Side-chain swaps in an antibody against a Parabacteroides nucleotidyltransferase domain protein

The most distinctive residue of this site is a loop glycine, just past a helix, whose backbone hydrogen-bonds directly to the antibody's backbone. It belongs to a nucleotidyltransferase domain protein from Parabacteroides, and the binder is an antibody Fv. All structures and binding changes here are computational predictions, not measurements.

Target: MRTKEECTKLINSYKQKLQQEYGIRSLRILGSMARNEQTENSDVDICIEAEPTGLIRFAGLKRFFEELLGCSVDLVRFNDNMDSFFKKQIEKDGFFVF

Starting antibody: VH: EVKLEESGGGLVQPGGSMKLSCAASGFTFSSYFMDWVRQSPEKGLEWVAEIKVKSNNYAIHYAESVKGRFTVSRDDSKSSVYLQMNSLRAEDTGIYYCSGAGRQYWGQGTLVTVSA VL: QVVLTQSPGIMSASPGEKVTITCSASSSVPFFYWFQQKPGTSPKLWIYSASLLKSGVPARFRGSGSGTSYSLTISRMEAEDAATYYCQQASFGTSTFGGGTKLEIK

Predicted complex (target, then binder):
Amino acid sequence: MRTKEECTKLINSYKQKLQQEYGIRSLRILGSMARNEQTENSDVDICIEAEPTGLIRFAGLKRFFEELLGCSVDLVRFNDNMDSFFKKQIEKDGFFVF
Amino acid sequence: EVKLEESGGGLVQPGGSMKLSCAASGFTFSSYFMDWVRQSPEKGLEWVAEIKVKSNNYAIHYAESVKGRFTVSRDDSKSSVYLQMNSLRAEDTGIYYCSGAGRQYWGQGTLVTVSA
Amino acid sequence: QVVLTQSPGIMSASPGEKVTITCSASSSVPFFYWFQQKPGTSPKLWIYSASLLKSGVPARFRGSGSGTSYSLTISRMEAEDAATYYCQQASFGTSTFGGGTKLEIK
């Protein structure tokens, strides 16, 4: 099973591409992996701060992470319009990769 | 400990059919994409197919050389992935491996020989 | 379909020698891997993301390259490094391997 450390190494090996081609300013791992509890979760939860993107670019980014990690990825964009409870949970529990 | 164990290989005539199985243990099988990879002395390693997970609607991709003849499937309740091979040809001869979790885990392989 | 061309097909190296194996792609690829395989065993993931060593791989190994040109280097050959090495690219939905490089110890 992939660990938070392994996912961090994999994601950071593509940091320049993610920043330059996808406009990602920051990236956090969320959920059970952020807590080192990833035994029951079928997806890796990733939260990004990024330039506004269209549906096609967001789907392409999801596919990129899925190929990189070999598993399904839940991708969410951090923004000011998020439910305040979820926003607080991300800020509390999210593990910054970059 | 992660284990992948392929089975179902053997001798088959050209035009025949065969179904391979791969049983997995030691990891959350339903979370990971699974692949079939084959190996022959003539071609070396050759990727055959990938099957994704439930949240991807079990999407499947095939190598062009097997498309239309091979079908991959998985049963998450049995932690197993399968390869149904139809219309077999001599060039399909080789050792068939299952592989998973981003190429991290490999079985020992099962030999398929397609010979008249 | 992306074609990977490995060079050389076979080579020998003495203990302590620097070894370089190359893999060139017919077009630029987003994901790139190296595998080590010894006779009678399954391939082992050796290097991922072109340059990151898998856990347990000796530090004398290095992967490098981008775009269409990649290499695997062993700074000082050891007897245990004798094996066949395969490169692999992954593109969204498909994947291909190189033809392999058999590395022998002199």

Numbering is sequential along each chain. Antibody residues are marked heavy or light, and the starting antibody is the first lead.

1. Outcome of asparagine in place of heavy Gly102 and tryptophan in place of heavy Arg103: the predicted complex is greatly destabilized. In CDR-H3, the glycine only grazes target Arg2 and Gly70, and the arginine has no consistent partner. The variant cannot be placed reliably. Added bulk may crowd the loop, but neither swap is tested alone.

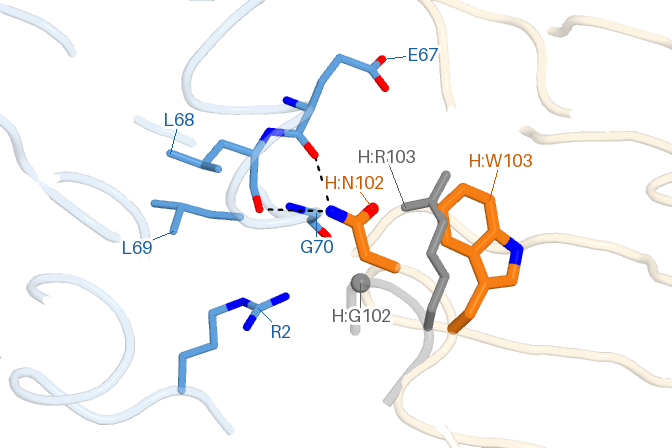
Heavy Asn102 and Trp103 near target Arg2, Leu69 and Gly70, with old side chains gray, new ones orange and target residues blue. These views use one predicted model apiece and draw its polar contacts as dashes; the text goes by what most predictions agree on, which may be fewer bonds.

2. Following swaps to tyrosine in place of heavy Phe33 and serine in place of light Pro30, the modelled complex is far less stable. The CDR-H1 phenylalanine lies against target Glu66, Gly70 and Cys71 and makes the backbone bond to Gly70. The CDR-L1 proline's backbone bonds to target Tyr14. No dependable arrangement emerges, and either swap could be responsible.

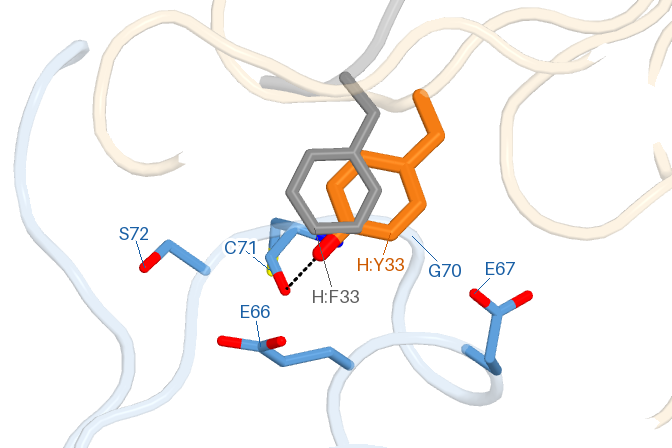
Tyrosine in place of heavy Phe33, near target Glu66, Gly70 and Cys71.

3. Here leucine in place of light Phe92 keeps predicted binding about steady. The CDR-L3 ring rests on target Arg63 and Phe64, while leucine reaches only Arg63. The aromatic contact therefore seems dispensable, although the current lead keeps its phenylalanine.

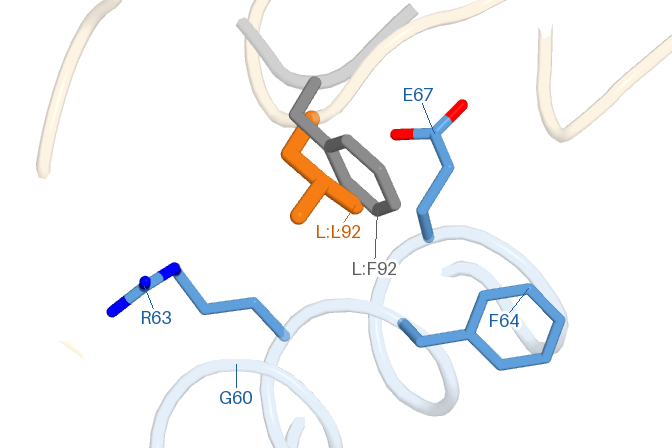
Leucine in place of light Phe92, near target Arg63 and Phe64.

4. In the variant with isoleucine in place of heavy Tyr32 and arginine in place of heavy Tyr105, predicted binding is far weaker than in the current lead. Heavy Tyr32 touches target Met1 and Cys71 and hydrogen-bonds to the Arg2 backbone, while heavy Tyr105, in CDR-H3, bonds to the Met1 backbone. The new geometry is uncertain, but isoleucine has no hydroxyl to offer, and arginine may be unwelcome near target Arg2.

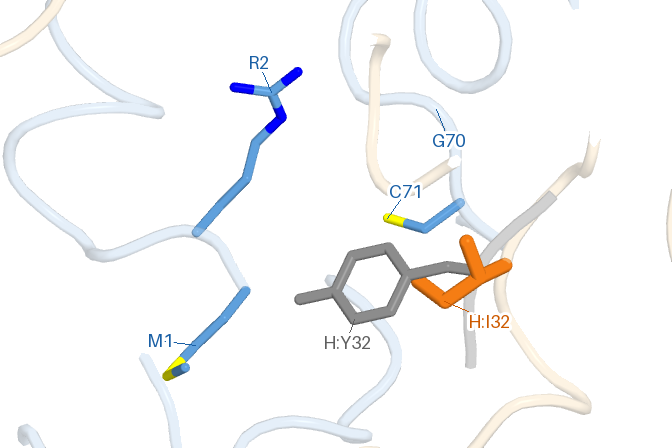
Isoleucine in place of heavy Tyr32, near target Met1, Arg2 and Cys71.

5. Outcome of tyrosine in place of heavy Phe33, alone: the computed complex is strongly destabilized, with no trustworthy placement. One added hydroxyl thus suffices for a loss like that of variant 2. Perhaps a polar tip is costly to accommodate where the ring meets target Glu66, Gly70 and Cys71.

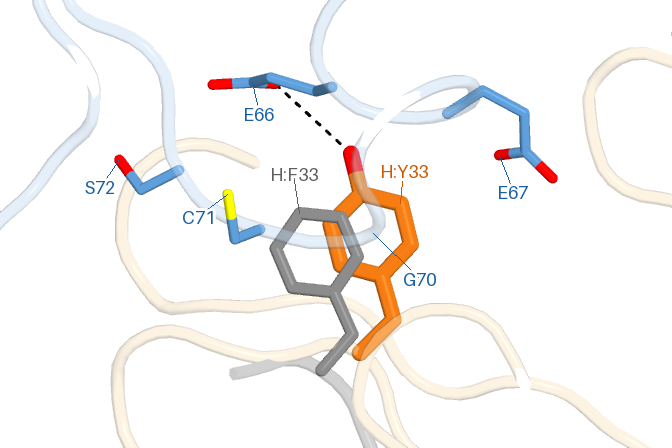
Heavy Tyr33 and the original phenylalanine, near target Glu66, Gly70 and Ser72.

6. Following swaps to leucine in place of heavy Phe33 and alanine in place of heavy Asn56, the predicted complex is much less stable. Leucine lacks the flat face that covers the target's glycine loop, and alanine cannot make the CDR-H2 asparagine's hydrogen bond to target Glu66. Either could matter, and the variant's own contacts are unresolved.

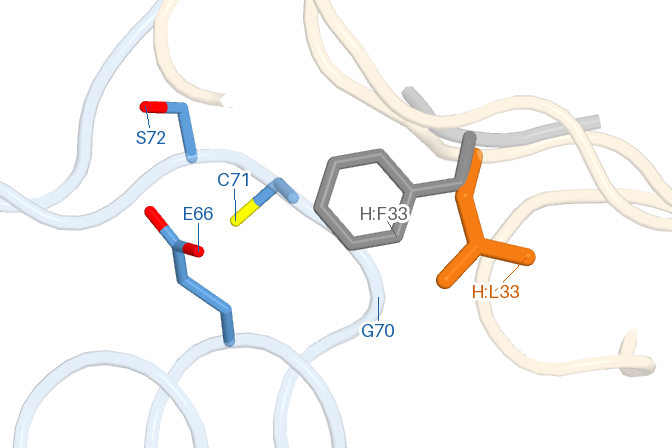
Leucine in place of heavy Phe33, laid onto the earlier design's pose near target Glu66, Gly70 and Cys71.

7. Here tyrosine in place of light Phe31 sharply lowers predicted binding. This CDR-L1 ring nestles among target Tyr14, Phe64, Glu67 and Leu68, a mostly hydrophobic patch spanning two helices. The variant finds no convincing fit, plausibly because the hydroxyl lacks room or must shed water without gaining a partner.

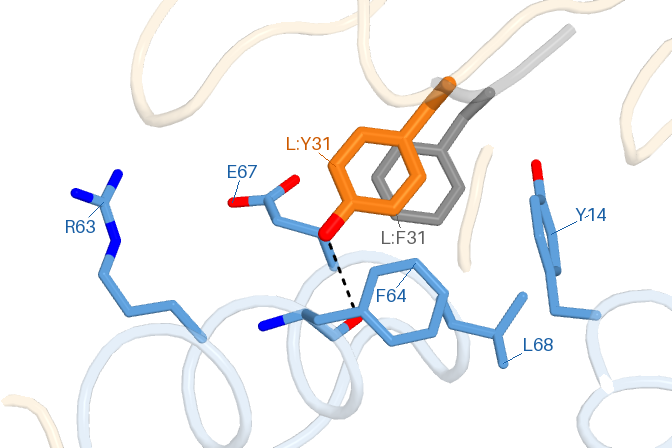
Tyrosine in place of light Phe31, among target Tyr14, Phe64, Glu67 and Leu68.

8. In the variant with glutamate in place of heavy Val53 and serine in place of heavy Ala101, modelled binding is far weaker than in the current lead. The CDR-H2 valine only brushes target Ser72, as the CDR-H3 alanine does target Arg2. Both swaps add polarity, but such faint contacts do not explain the loss, and no reliable structure results.

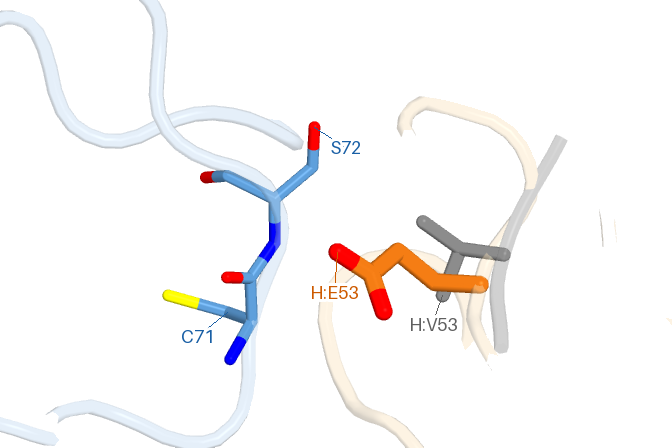
Glutamate in place of heavy Val53, laid onto the earlier design's pose near target Cys71 and Ser72.

9. Outcome of proline in place of heavy Gly102: the predicted complex is stabilized. Where glycine skims the surface, proline packs against target Leu69 and Gly70. Heavy Thr28 also gains contact with target Met1, and light Ala90 with target Glu67. The compact ring probably fills a small space and stiffens CDR-H3, a restraint that asparagine in variant 1 would supply less well. This becomes the current lead.

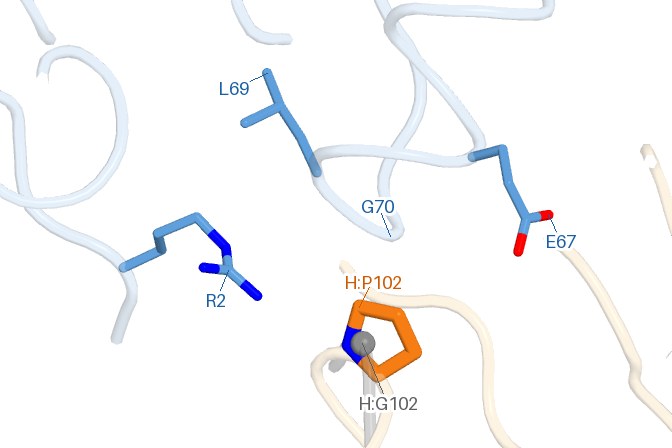
Proline in place of heavy Gly102, near target Leu69 and Gly70.

10. Following swaps to aspartate in place of heavy Ser30 and threonine in place of heavy Tyr32, the computed complex is far less stable. In CDR-H1, the serine hydrogen-bonds to target Asn41, and the tyrosine engages target Met1, Arg2 and Cys71. The new placement is unclear, but threonine is probably too short for those contacts, and aspartate might repel target Glu40.

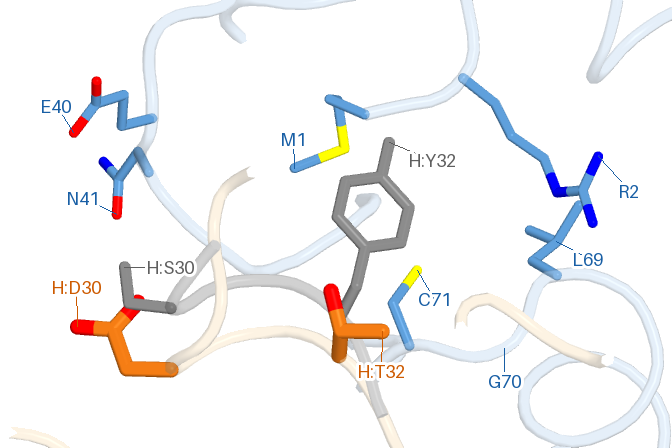
Heavy Asp30 and Thr32 near target Met1, Arg2, Glu40 and Asn41.

11. Here phenylalanine in place of heavy Ser30, with glutamate in place of light Pro30, raises predicted binding. The ring trades the hydrogen bond to target Asn41 for packing against Glu40 and Ser42. The glutamate keeps the backbone bond to target Tyr14 and adds contact with Phe64. Elsewhere, heavy Ser31 gains target Ser42, while heavy Thr28 loses target Glu40 and light Ala90 loses target Glu67. Broader packing may explain the gain, and the pair joins the current lead together.

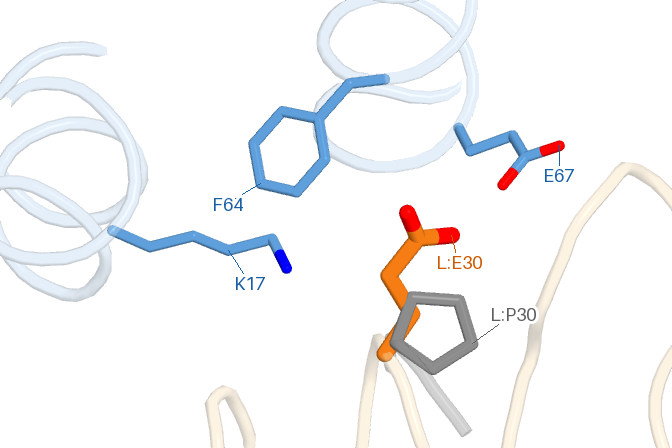
Glutamate in place of light Pro30, near target Lys17, Phe64 and Glu67.

12. In the variant with proline in place of heavy Val53 and histidine in place of light Phe32, binding is expected to be far weaker than in the current lead. The original residues hardly reach target Ser72 and Tyr14, respectively, and the variant has no well-defined placement, so contacts explain little. Proline could distort CDR-H2, or histidine could unsettle packing around CDR-L1.

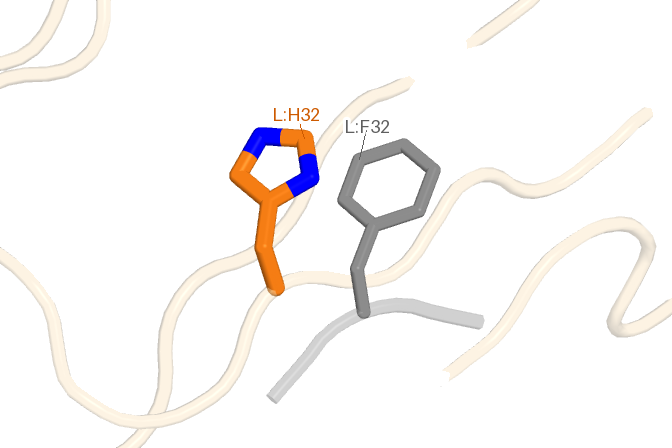
Histidine in place of light Phe32, with no target residue close enough to draw.

13. Outcome of glutamine in place of heavy Ala101 and phenylalanine in place of light Leu52: the modelled complex is stabilized. The heavy position exchanges a backbone hydrogen bond to target Arg2 for packing against Gly70, while heavy Ser31 picks up a hydrogen bond to that arginine. In CDR-L2, phenylalanine rests on target Ser13, as leucine does. Both larger side chains may fit more snugly, but their contributions cannot be separated. Both enter the current lead.

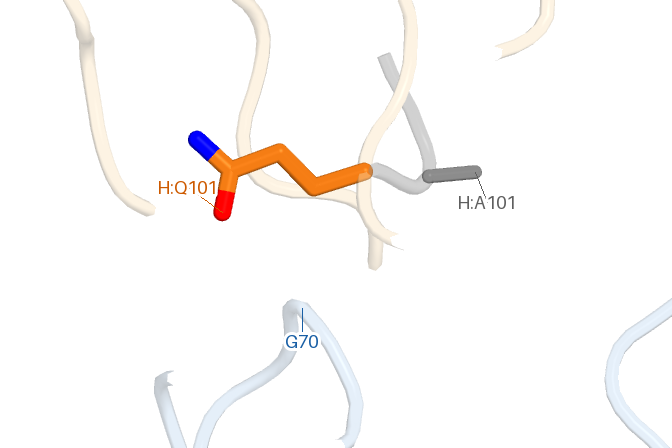
Glutamine in place of heavy Ala101, beside target Gly70.

14. Following swaps to asparagine in place of heavy Ser31 and tryptophan in place of heavy Val53, the predicted complex is much less stable. The serine hydrogen-bonds to target Arg2 and touches Ser42, while the valine is at the fringe of target Ser42 and Ser72. With no firm structure to inspect, disturbed hydrogen bonding and crowding by tryptophan both remain possible.

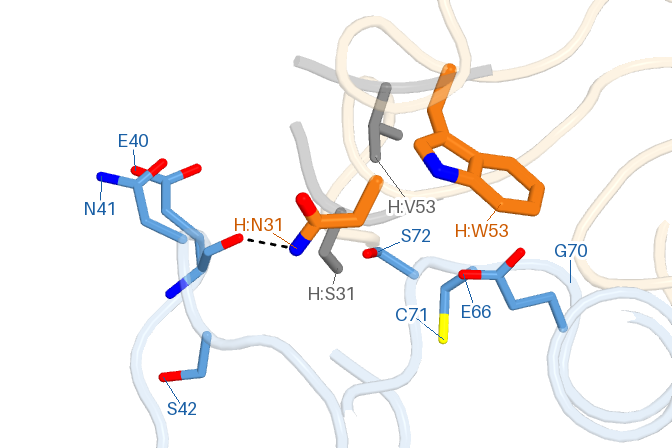
Heavy Asn31 and Trp53 near target Asn41, Ser42 and Ser72.

15. Here lysine in place of heavy Phe30, with tyrosine in place of heavy Phe33, greatly lowers computed binding. Lysine still touches target Glu40 and bonds to Asn41, but gives up Ser42. Tyrosine keeps the backbone bond to target Gly70 and most of the packing, losing Ser72. Heavy Ser31 loses its bonds to target Arg2, and heavy Ser55 shifts its bond from target Ser42 to Ser72. Given variant 5, tyrosine is a likely contributor even where it appears to fit.

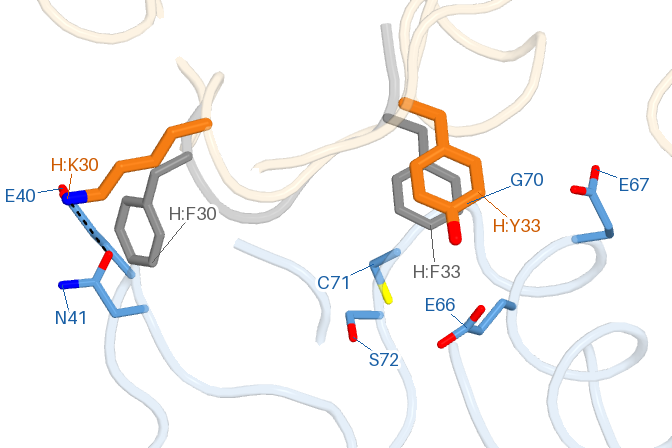
Heavy Lys30 and Tyr33 near target Glu40, Asn41, Glu66 and Gly70.

16. In the variant with lysine in place of light Gly93, predicted binding is far weaker than in the current lead. The CDR-L3 glycine grazes target Glu67, yet lysine forms no salt bridge or other lasting contact. Heavy Ser31 loses its backbone bond to target Arg2, heavy Gln101 leaves target Gly70, and heavy Pro102 leaves target Leu69. These distant losses suggest a shift in how the antibody sits.

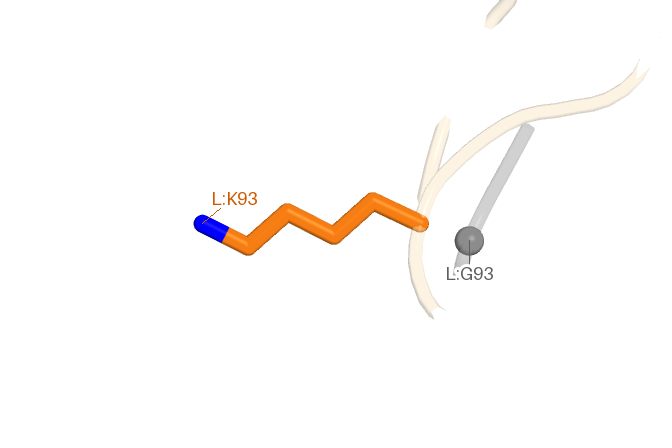
Lysine in place of light Gly93, with no target residue close enough to draw.

The best design is variant 13, predicted to bind far better than the start. It carries heavy Phe30, Gln101 and Pro102, with light Glu30 and Phe52.

Final antibody: VH: EVKLEESGGGLVQPGGSMKLSCAASGFTFFSYFMDWVRQSPEKGLEWVAEIKVKSNNYAIHYAESVKGRFTVSRDDSKSSVYLQMNSLRAEDTGIYYCSGQPRQYWGQGTLVTVSA VL: QVVLTQSPGIMSASPGEKVTITCSASSSVEFFYWFQQKPGTSPKLWIYSASFLKSGVPARFRGSGSGTSYSLTISRMEAEDAATYYCQQASFGTSTFGGGTKLEIK

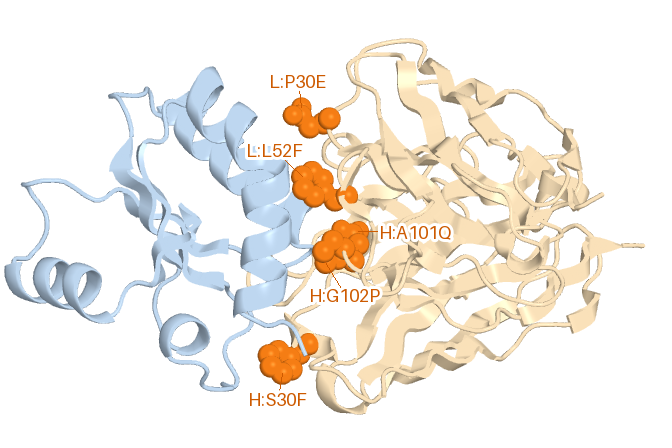
The final complex, with the target pale blue, the antibody pale orange and side chains changed from the start as orange spheres.

For this target, the predictions favor two phenylalanine anchors: heavy Phe33 on the target's Gly70 loop, and light Phe31 among target Tyr14, Phe64 and Leu68. Compact heavy Pro102 against target Leu69 is the one gain traced to a single swap. Around these, the favored design keeps hydrogen bonds from heavy Ser31 and Tyr32 to target Arg2, and from heavy Asn56 to target Glu66.

Added packing is favored in two pairs: heavy Phe30 with light Glu30, and heavy Gln101 with light Phe52. In the final model, that glutamate also forms a salt bridge with target Lys17. Light position 92 accepts either phenylalanine or leucine.

The predictions disfavor tyrosine at either anchor and lysine at light position 93. Shortening heavy Tyr32 or replacing heavy Val53 also looks risky, although that evidence comes only from paired swaps.